A leucine on one helix of the biofilm development protein YmgB/AriR lay at the centre of this site, where both chains of an antibody Fv met it. No binding was measured: every structure and outcome here was predicted by computer.

Target: MSDGGDFFTELHPQVAEVLGIAVLQLLAERREPSREALLEVIQVLWQEGDADLPVELAIDVLSIK

Starting Fv: VH: EVQLVESGGGLVQPGGSLRLSCAASGFTFSSGPMHWVRQAPGKGLEWVAYIRVKDGRTYYADSVKGRFTISADTSKNTAYLQMNSLRAEDTAVYYCARVQLSSPSSYKIYWGQGTLVTVSS VL: DIQMTQSPSSLSASVGDRVTITCRASQSIYDYLAWYQQKPGKAPKLLIYSATSLQSGVPSRFSGSRSGTDFTLTISSLQPEDFATYYCQQIYSTPWTFGQGTKVEIK

Folding the sequences together gives this model.
């Protein structure tokens, strides 16, 4: 039943921030957002530095089929 | 039911090698990361290593960098810790751990029971 | 790295006492904090995750709270089985870091 608005409302704020950054990156690349595109972007954007839990939870959310 | 089961601990001489396994069940193994944490006898808990199973990205504590390698085999739902050039200070109970979503807005933390590694002459 | 400063390092208490243990994070970790109980010779047992959420099977006398970067574990009425060492842990970022522990002893 939930649409994209309910989806973001139900997430931890830090997880929602990660997903929002990923969407903005896709828009900058002129790409259509999809589960797969978001996963690719998140993995690239956070491939360096410390592993933050909100990033890992965002990957987990997007991995649910 | 989520389960993490460590194995592969034992007695090894300094300079030796040992491979630990963490068999996972009850969740989608590739969706989240795996961690190793250890506790030396009479001491506190020390984080050791992390792998993002999805893409293989890893991080290590400074104390084990260059000697330990974390890996994952998604076909076996198992994470590994390859420990080389072992030292007496590596003696500890080794736990695997995982943080997993339980809903879109909450998560849980799972730990295995631990496996003992003793490094001694 | 995020430092977790736990206090006190030990305390003495009687059965029935209210016990309070605190942890302070050196930077914001939001609510990504866990509390553990450990008895000698045993693995740590998770009590609280997400700063305030009680783990399944843990008695309701245990509770957690957060104020900014200050986190508190409370045992409302100490029982004989609660004499143990308690640890806090931040799970916000690697390296995961733990408080040094609080040993709760019988008075």
């Amino acid at each position: 039943m939930s649409d994209g608005g309910d989806f973001f409302t139900e997430l931890h704020p830090q997880v929602a921030e990660v997903l929002g950054i990923a969407v903005l990156q896709l828009l900058a690349e002129r790409r259509e957002p999809s589960r797969e595109a978001l996963l690719e972007v998140i993995q690239v954007l956070w491939q360096e530095g410390d592993a933050d839990l909100p990033v890992e939870l965002a990957i987990d959310v997007l991995s649910i089929k | 039911e989520v389960q993490l089961v460590e194995s592969g601990g034992g007695l090894v001489q300094p300079g030796g090698s040992l491979r630990l396994s963490c068999a996972a069940s009850g969740f989608t193994f590739s969706s989240g990361p795996m961690h190793w944490v250890r506790q030396a006898p009479g001491k506190g808990l020390e984080w050791v290593a992390y792998i993002r199973v999805k893409d293989g990205r890893t991080y290590y504590a400074d104390s084990v960098k260059g000697r330990f390698t974390i890996s994952a085999d998604t076909s076996k739902n198992t994470a590994y810790l390859q420990m080389n050039s072992l030292r007496a200070e590596d003696t500890a109970v080794y736990y695997c751990a995982r943080v997993q979503l339980s809903s879109p807005s909450s998560y849980k933390i799972y730990w295995g029971q631990g496996t003992l590694v003793t490094v001694s002459s | 790295d995020i430092q977790m400063t736990q206090s006190p390092s030990s305390l003495s208490a009687s059965v029935g006492d209210r016990v309070t243990i605190t942890c302070r994070a050196s930077q914001s970790i939001y609510d990504y904090l866990a509390w553990y109980q450990q008895k000698p010779g045993k693995a740590p047992k998770l009590l609280i995750y997400s700063a305030t959420s009680l783990q399944s099977g843990v008695p309701s006398r245990f509770s957690g709270s957060r104020s900014g970067t200050d986190f508190t574990l409370t045992i409302s009425s100490l029982q004989p089985e609660d004499f143990a060492t308690y640890y806090c842990q931040q799970i916000y970022s690697t390296p995961w870091t733990f408080g040094q522990g609080t040993k709760v002893e019988i008075k």

That leucine was L53, with acidic D52, E56 and D60 nearby. Heavy- and light-chain residues carry the prefixes H: and L:, numbered sequentially along each chain, and unprefixed residues are the target's. Each variant was built on the baseline, the best design up to that point.

The first mutation was S to G at position H:31 in CDR-H1, where serine lay against D60 and hydrogen-bonded to it. The target was predicted to be held about equally tightly, and the baseline stayed. Glycine only grazed I59 and S63, and CDR-H3 also lost hydrogen bonds to D60, so these bonds seemed dispensable.

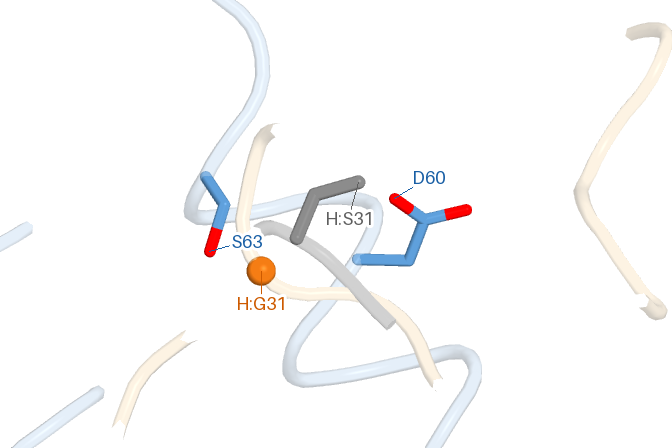
S to G at H:31 near D60 and S63, with the old side chain gray, the new one orange and target residues blue. These views use one predicted model apiece and draw its polar contacts as dashes; the text counts only contacts that most of the models share.

P to N at H:33 was paired with V to F at H:99 in CDR-H3. Proline had rested on E56 and valine on L53. Expected binding was weaker than the baseline's, and both were dropped. No reliable pose emerged; the larger side chains may have crowded the helix.

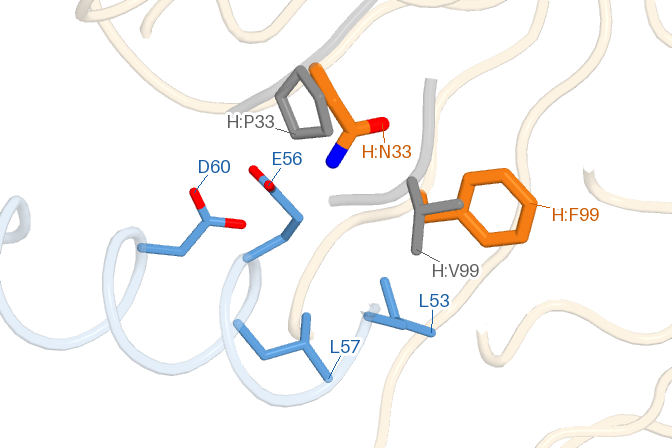
P to N at H:33 and V to F at H:99, with L53, E56, L57 and D60.

K to E at H:54 in CDR-H2 came with S to R at L:93 in CDR-L3. Lysine had touched L39 and I59, and serine had hydrogen-bonded to D52. The modelled association seemed to hold, leaving the baseline unchanged. Arginine formed a salt bridge with D52 and reached D50, while glutamate scarcely met I59. Gains and losses may have cancelled.

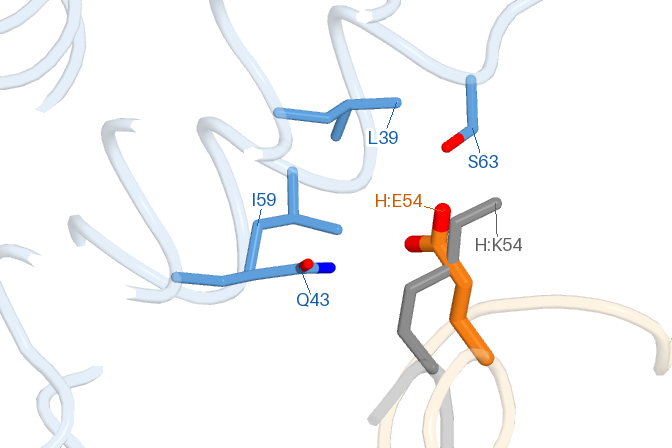
K to E at H:54, with L39, Q43, I59 and S63.

Another variant combined P to Y at H:33, P to V at H:104 in CDR-H3, and S to M at L:93. The old residues had, respectively, met E56, brushed E10 through H12, and bonded to D52. The result was a weaker predicted binder and was discarded. Its pose was uncertain, though tyrosine may have been too bulky, and methionine lacked the hydroxyl that had bonded to D52.

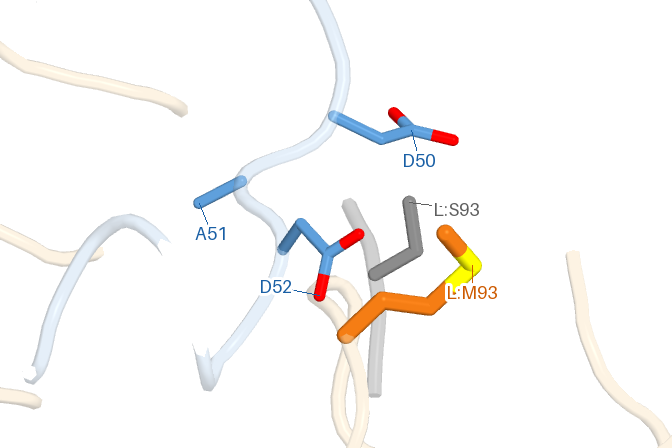
S to M at L:93, beside D50, A51 and D52.

The light chain then received Y to F at L:32 in CDR-L1, I to M at L:91 and Y to L at L:92. L:Y32 had hydrogen-bonded to Q14 and covered Q14, L53 and P54; L:I91 had touched L53; L:Y92 had lain on P54, its backbone bonded to that of L53. The target was predicted to be held more tightly, and this became the baseline. Phenylalanine gave up the Q14 bond but added contact with H12, while the other two kept their partners. Nonpolar side chains plausibly suited the L53–P54 patch, though no mutation was tested separately.

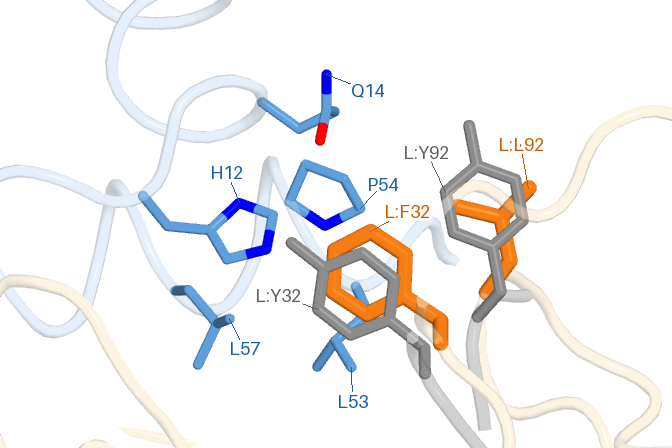
Y to F at L:32 and Y to L at L:92, with H12, Q14, L53 and P54.

D to Y at L:31 replaced an aspartate that hydrogen-bonded to H12 in the new baseline. Expected binding was far weaker, and aspartate stayed. The complex could not be placed with confidence, suggesting that the histidine needed its small, charged partner or that the ring did not fit.

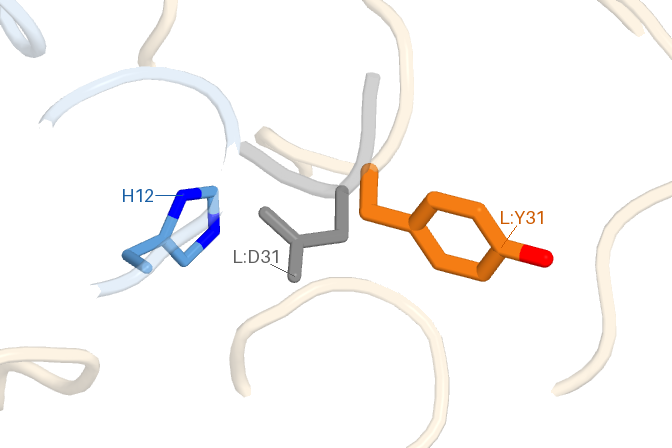
D to Y at L:31 beside H12, with the variant laid onto the earlier design's pose.

P to A at H:33 and P to T at H:104 exchanged the prolines that rested on E56 and skirted E10 through H12. The modelled association seemed to improve, and both were carried forward. Alanine hardly reached E56, whereas threonine hydrogen-bonded to the E10 backbone. That bond may have helped, as might the freedom gained by losing either proline.

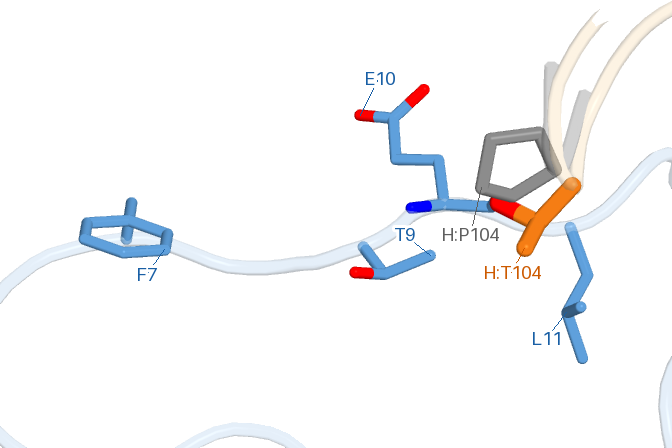
P to T at H:104, with F7, T9, E10 and L11.

L to Y at H:101 was combined with T to P at H:104. Leucine had nestled against L57, D60 and V61, and threonine had bonded to E10. This gave a weaker predicted binder, so neither was kept. Tyrosine lost L57, and the restored proline touched E10 without bonding to it. Either poorer helix packing or the missing bond could have been responsible.

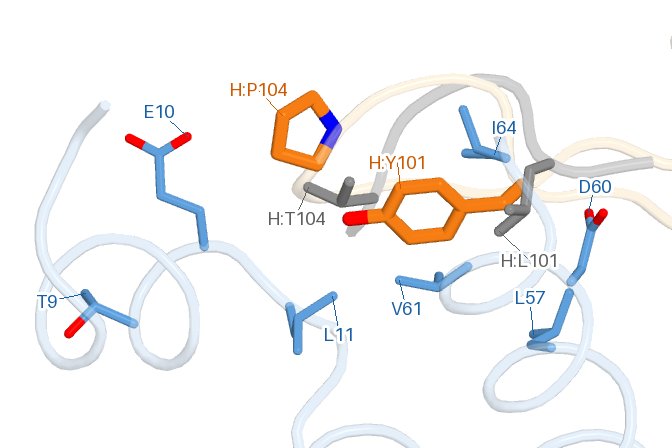
L to Y at H:101 and T to P at H:104, with E10, L57, D60 and V61.

T to P at L:94 altered a residue that hydrogen-bonded to the A51 backbone, partly through its own backbone. The target was predicted to be held far more weakly, and threonine was retained. Proline made only glancing contact with A51 and D52, and neighbouring L:S93 lost its bonds to both. With neither an amide hydrogen nor a hydroxyl, proline probably could not anchor this target loop.

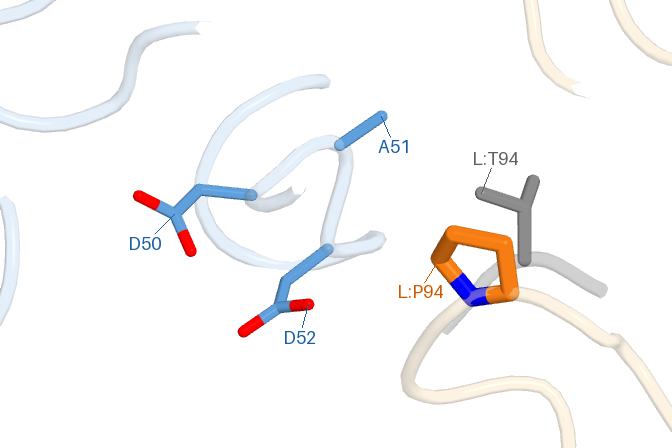
T to P at L:94, with D50, A51 and D52.

Y to T at H:50 in CDR-H2 accompanied Y to E at L:30 and L to I at L:92. H:Y50 had lain against A51 and E56 and hydrogen-bonded to E56, L:Y30 had touched Q14, and L:L92 had engaged L53 and P54. Expected binding fell below the baseline's, and the set was dropped. The light-chain replacements kept their contacts, but threonine lost E56 and barely reached A51, making it the likeliest cause.

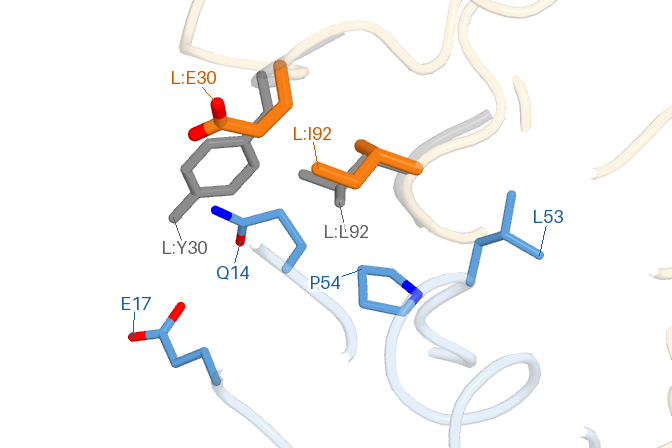
L to I at L:92 and Y to E at L:30, with Q14, E17, L53 and P54.

D to L at L:31, F to L at L:32 and L to M at L:92 were made together. Aspartate had bonded to H12, phenylalanine had spanned H12, Q14, L53 and P54, and leucine had engaged L53 and P54. The modelled association seemed to deteriorate sharply, and the baseline stood. No dependable pose was found. Losing the aspartate might again have sufficed, although the smaller side chain at L:32 could have contributed.

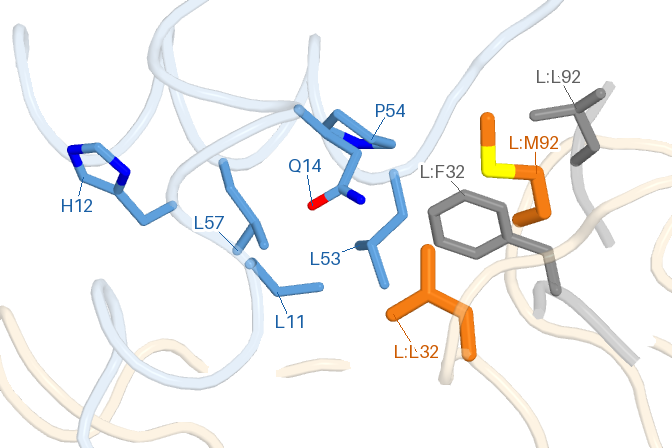
F to L at L:32 and L to M at L:92, with H12, Q14, L53 and P54.

Y to G at H:50 removed the ring that lay on A51 and bonded to E56. The variant was a weaker predicted binder and was not kept. Glycine made no lasting contact, and nearby H:Y59 lost hold of G49. Together with the threonine variant, this suggested that H:50 needed enough reach to meet E56.

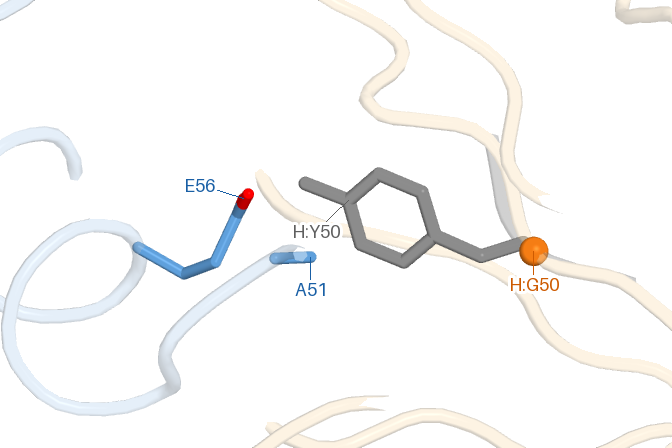
Y to G at H:50, with A51 and E56.

Y to L at H:59 in CDR-H2 changed a tyrosine that lay along G49, D50 and A51 and hydrogen-bonded to the G49 backbone. The target was predicted to be held more tightly, and this became the baseline. Leucine kept only D50 and A51. The contacts did not explain the gain, though a smaller side chain may have fitted the loop more easily.

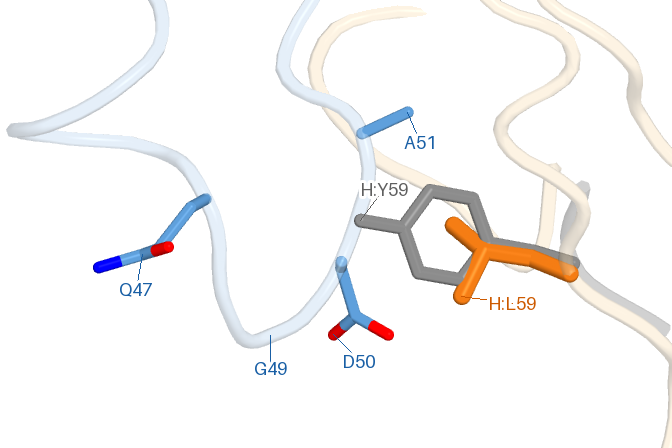
Y to L at H:59, with Q47, G49, D50 and A51.

L to F at H:59 was joined by Y to P at H:107 in CDR-H3. Leucine had touched D50 and A51, and tyrosine had covered L53 and L57. Expected binding was far weaker than the baseline's, and both were discarded. Phenylalanine kept the same partners, but proline traded L53 for H12, H:L101 lost D60 and V61, and H:S105 lost its backbone bond to E10. Proline may have distorted CDR-H3, a cost that a new salt bridge from H:R98 to D60 did not offset.

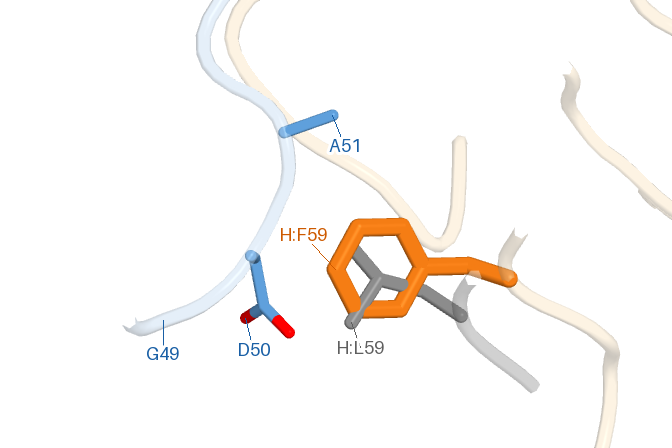
L to F at H:59, with G49, D50 and A51.

T to H at H:104 came with Y to L at L:30 and L to I at L:92. In this baseline threonine only skimmed E10 through H12 and V61, tyrosine touched Q14, and leucine engaged L53 and P54. The modelled association seemed to deteriorate greatly, and none was adopted. Histidine met F7, E10 and L11 and hydrogen-bonded to E10, leucine kept Q14, and isoleucine kept the L53 bond but lost P54. That loss may have mattered, but the contacts hardly explained so large a drop.

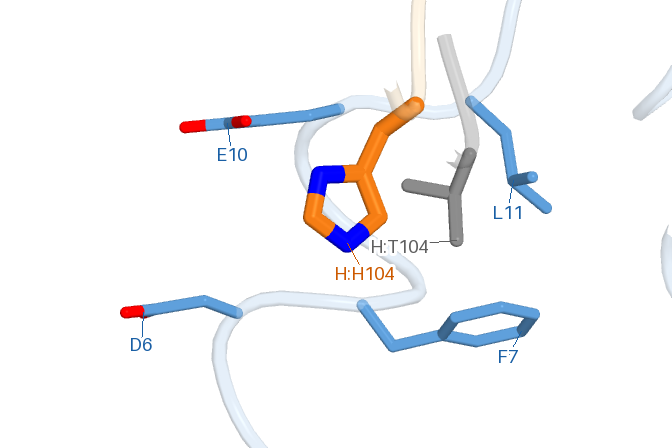
T to H at H:104, with D6, F7, E10 and L11.

R to E at H:57 in CDR-H2 and T to L at L:94 changed residues that hydrogen-bonded to the backbones of G49 and A51, respectively. The result was a far weaker predicted binder, and the baseline stayed. Both sets of bonds vanished, and H:L59 lost D50 and A51. Glutamate lay against E48, where like charges probably repelled, while leucine lacked threonine's hydroxyl.

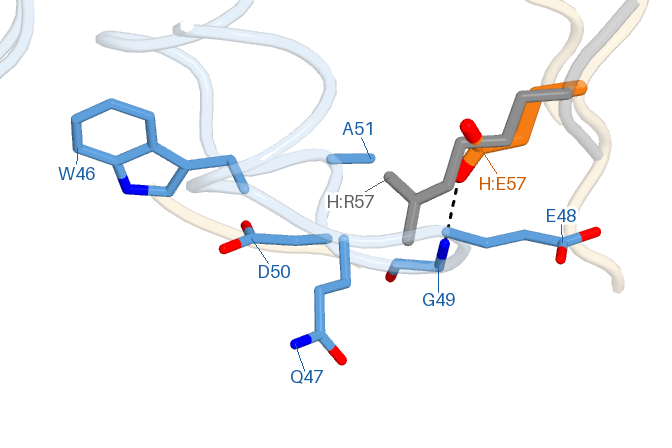
R to E at H:57, with the target loop from W46 to A51.

The best design overall carried P to A at H:33, Y to L at H:59, P to T at H:104, Y to F at L:32, I to M at L:91 and Y to L at L:92. Its interface was modelled with confidence, and its predicted binding was far better than that of the starting Fv.

Final Fv: VH: EVQLVESGGGLVQPGGSLRLSCAASGFTFSSGAMHWVRQAPGKGLEWVAYIRVKDGRTLYADSVKGRFTISADTSKNTAYLQMNSLRAEDTAVYYCARVQLSSTSSYKIYWGQGTLVTVSS VL: DIQMTQSPSSLSASVGDRVTITCRASQSIYDFLAWYQQKPGKAPKLLIYSATSLQSGVPSRFSGSRSGTDFTLTISSLQPEDFATYYCQQMLSTPWTFGQGTKVEIK

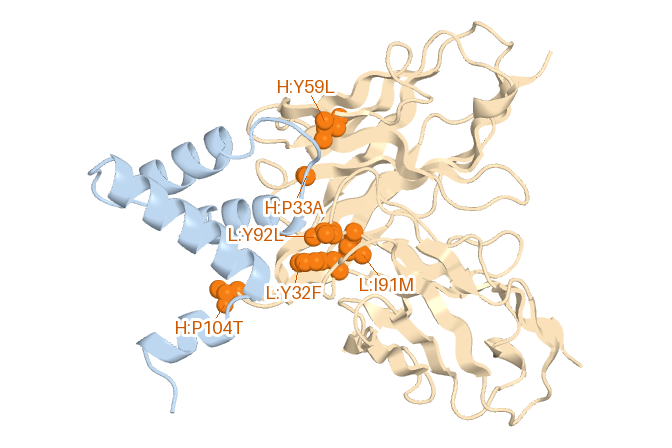
The whole final complex, with the target pale blue, the binder pale orange and side chains that differ from the start as orange spheres.

The predictions favored nonpolar and aromatic cover over L53, P54, L57 and V61, supplied by L:F32, L:M91, L:L92, H:V99, H:L101 and H:Y107. Around it, they favored specific polar partners: aspartate at L:31 for H12, tyrosine at H:50 and arginine at H:52 for E56, and H:S105 for the E10 backbone. The acidic loop from E48 to D52 was best served by hydrogen-bond donors at H:57, L:93 and L:94, with leucine alongside at H:59.

They weighed against proline at L:94, tyrosine at L:31 and trimming H:50. Less certainly, since these came in combinations, they also disfavored proline at H:107, bulk at H:33 or H:99, isoleucine at L:92 and negative charge facing the acidic loop.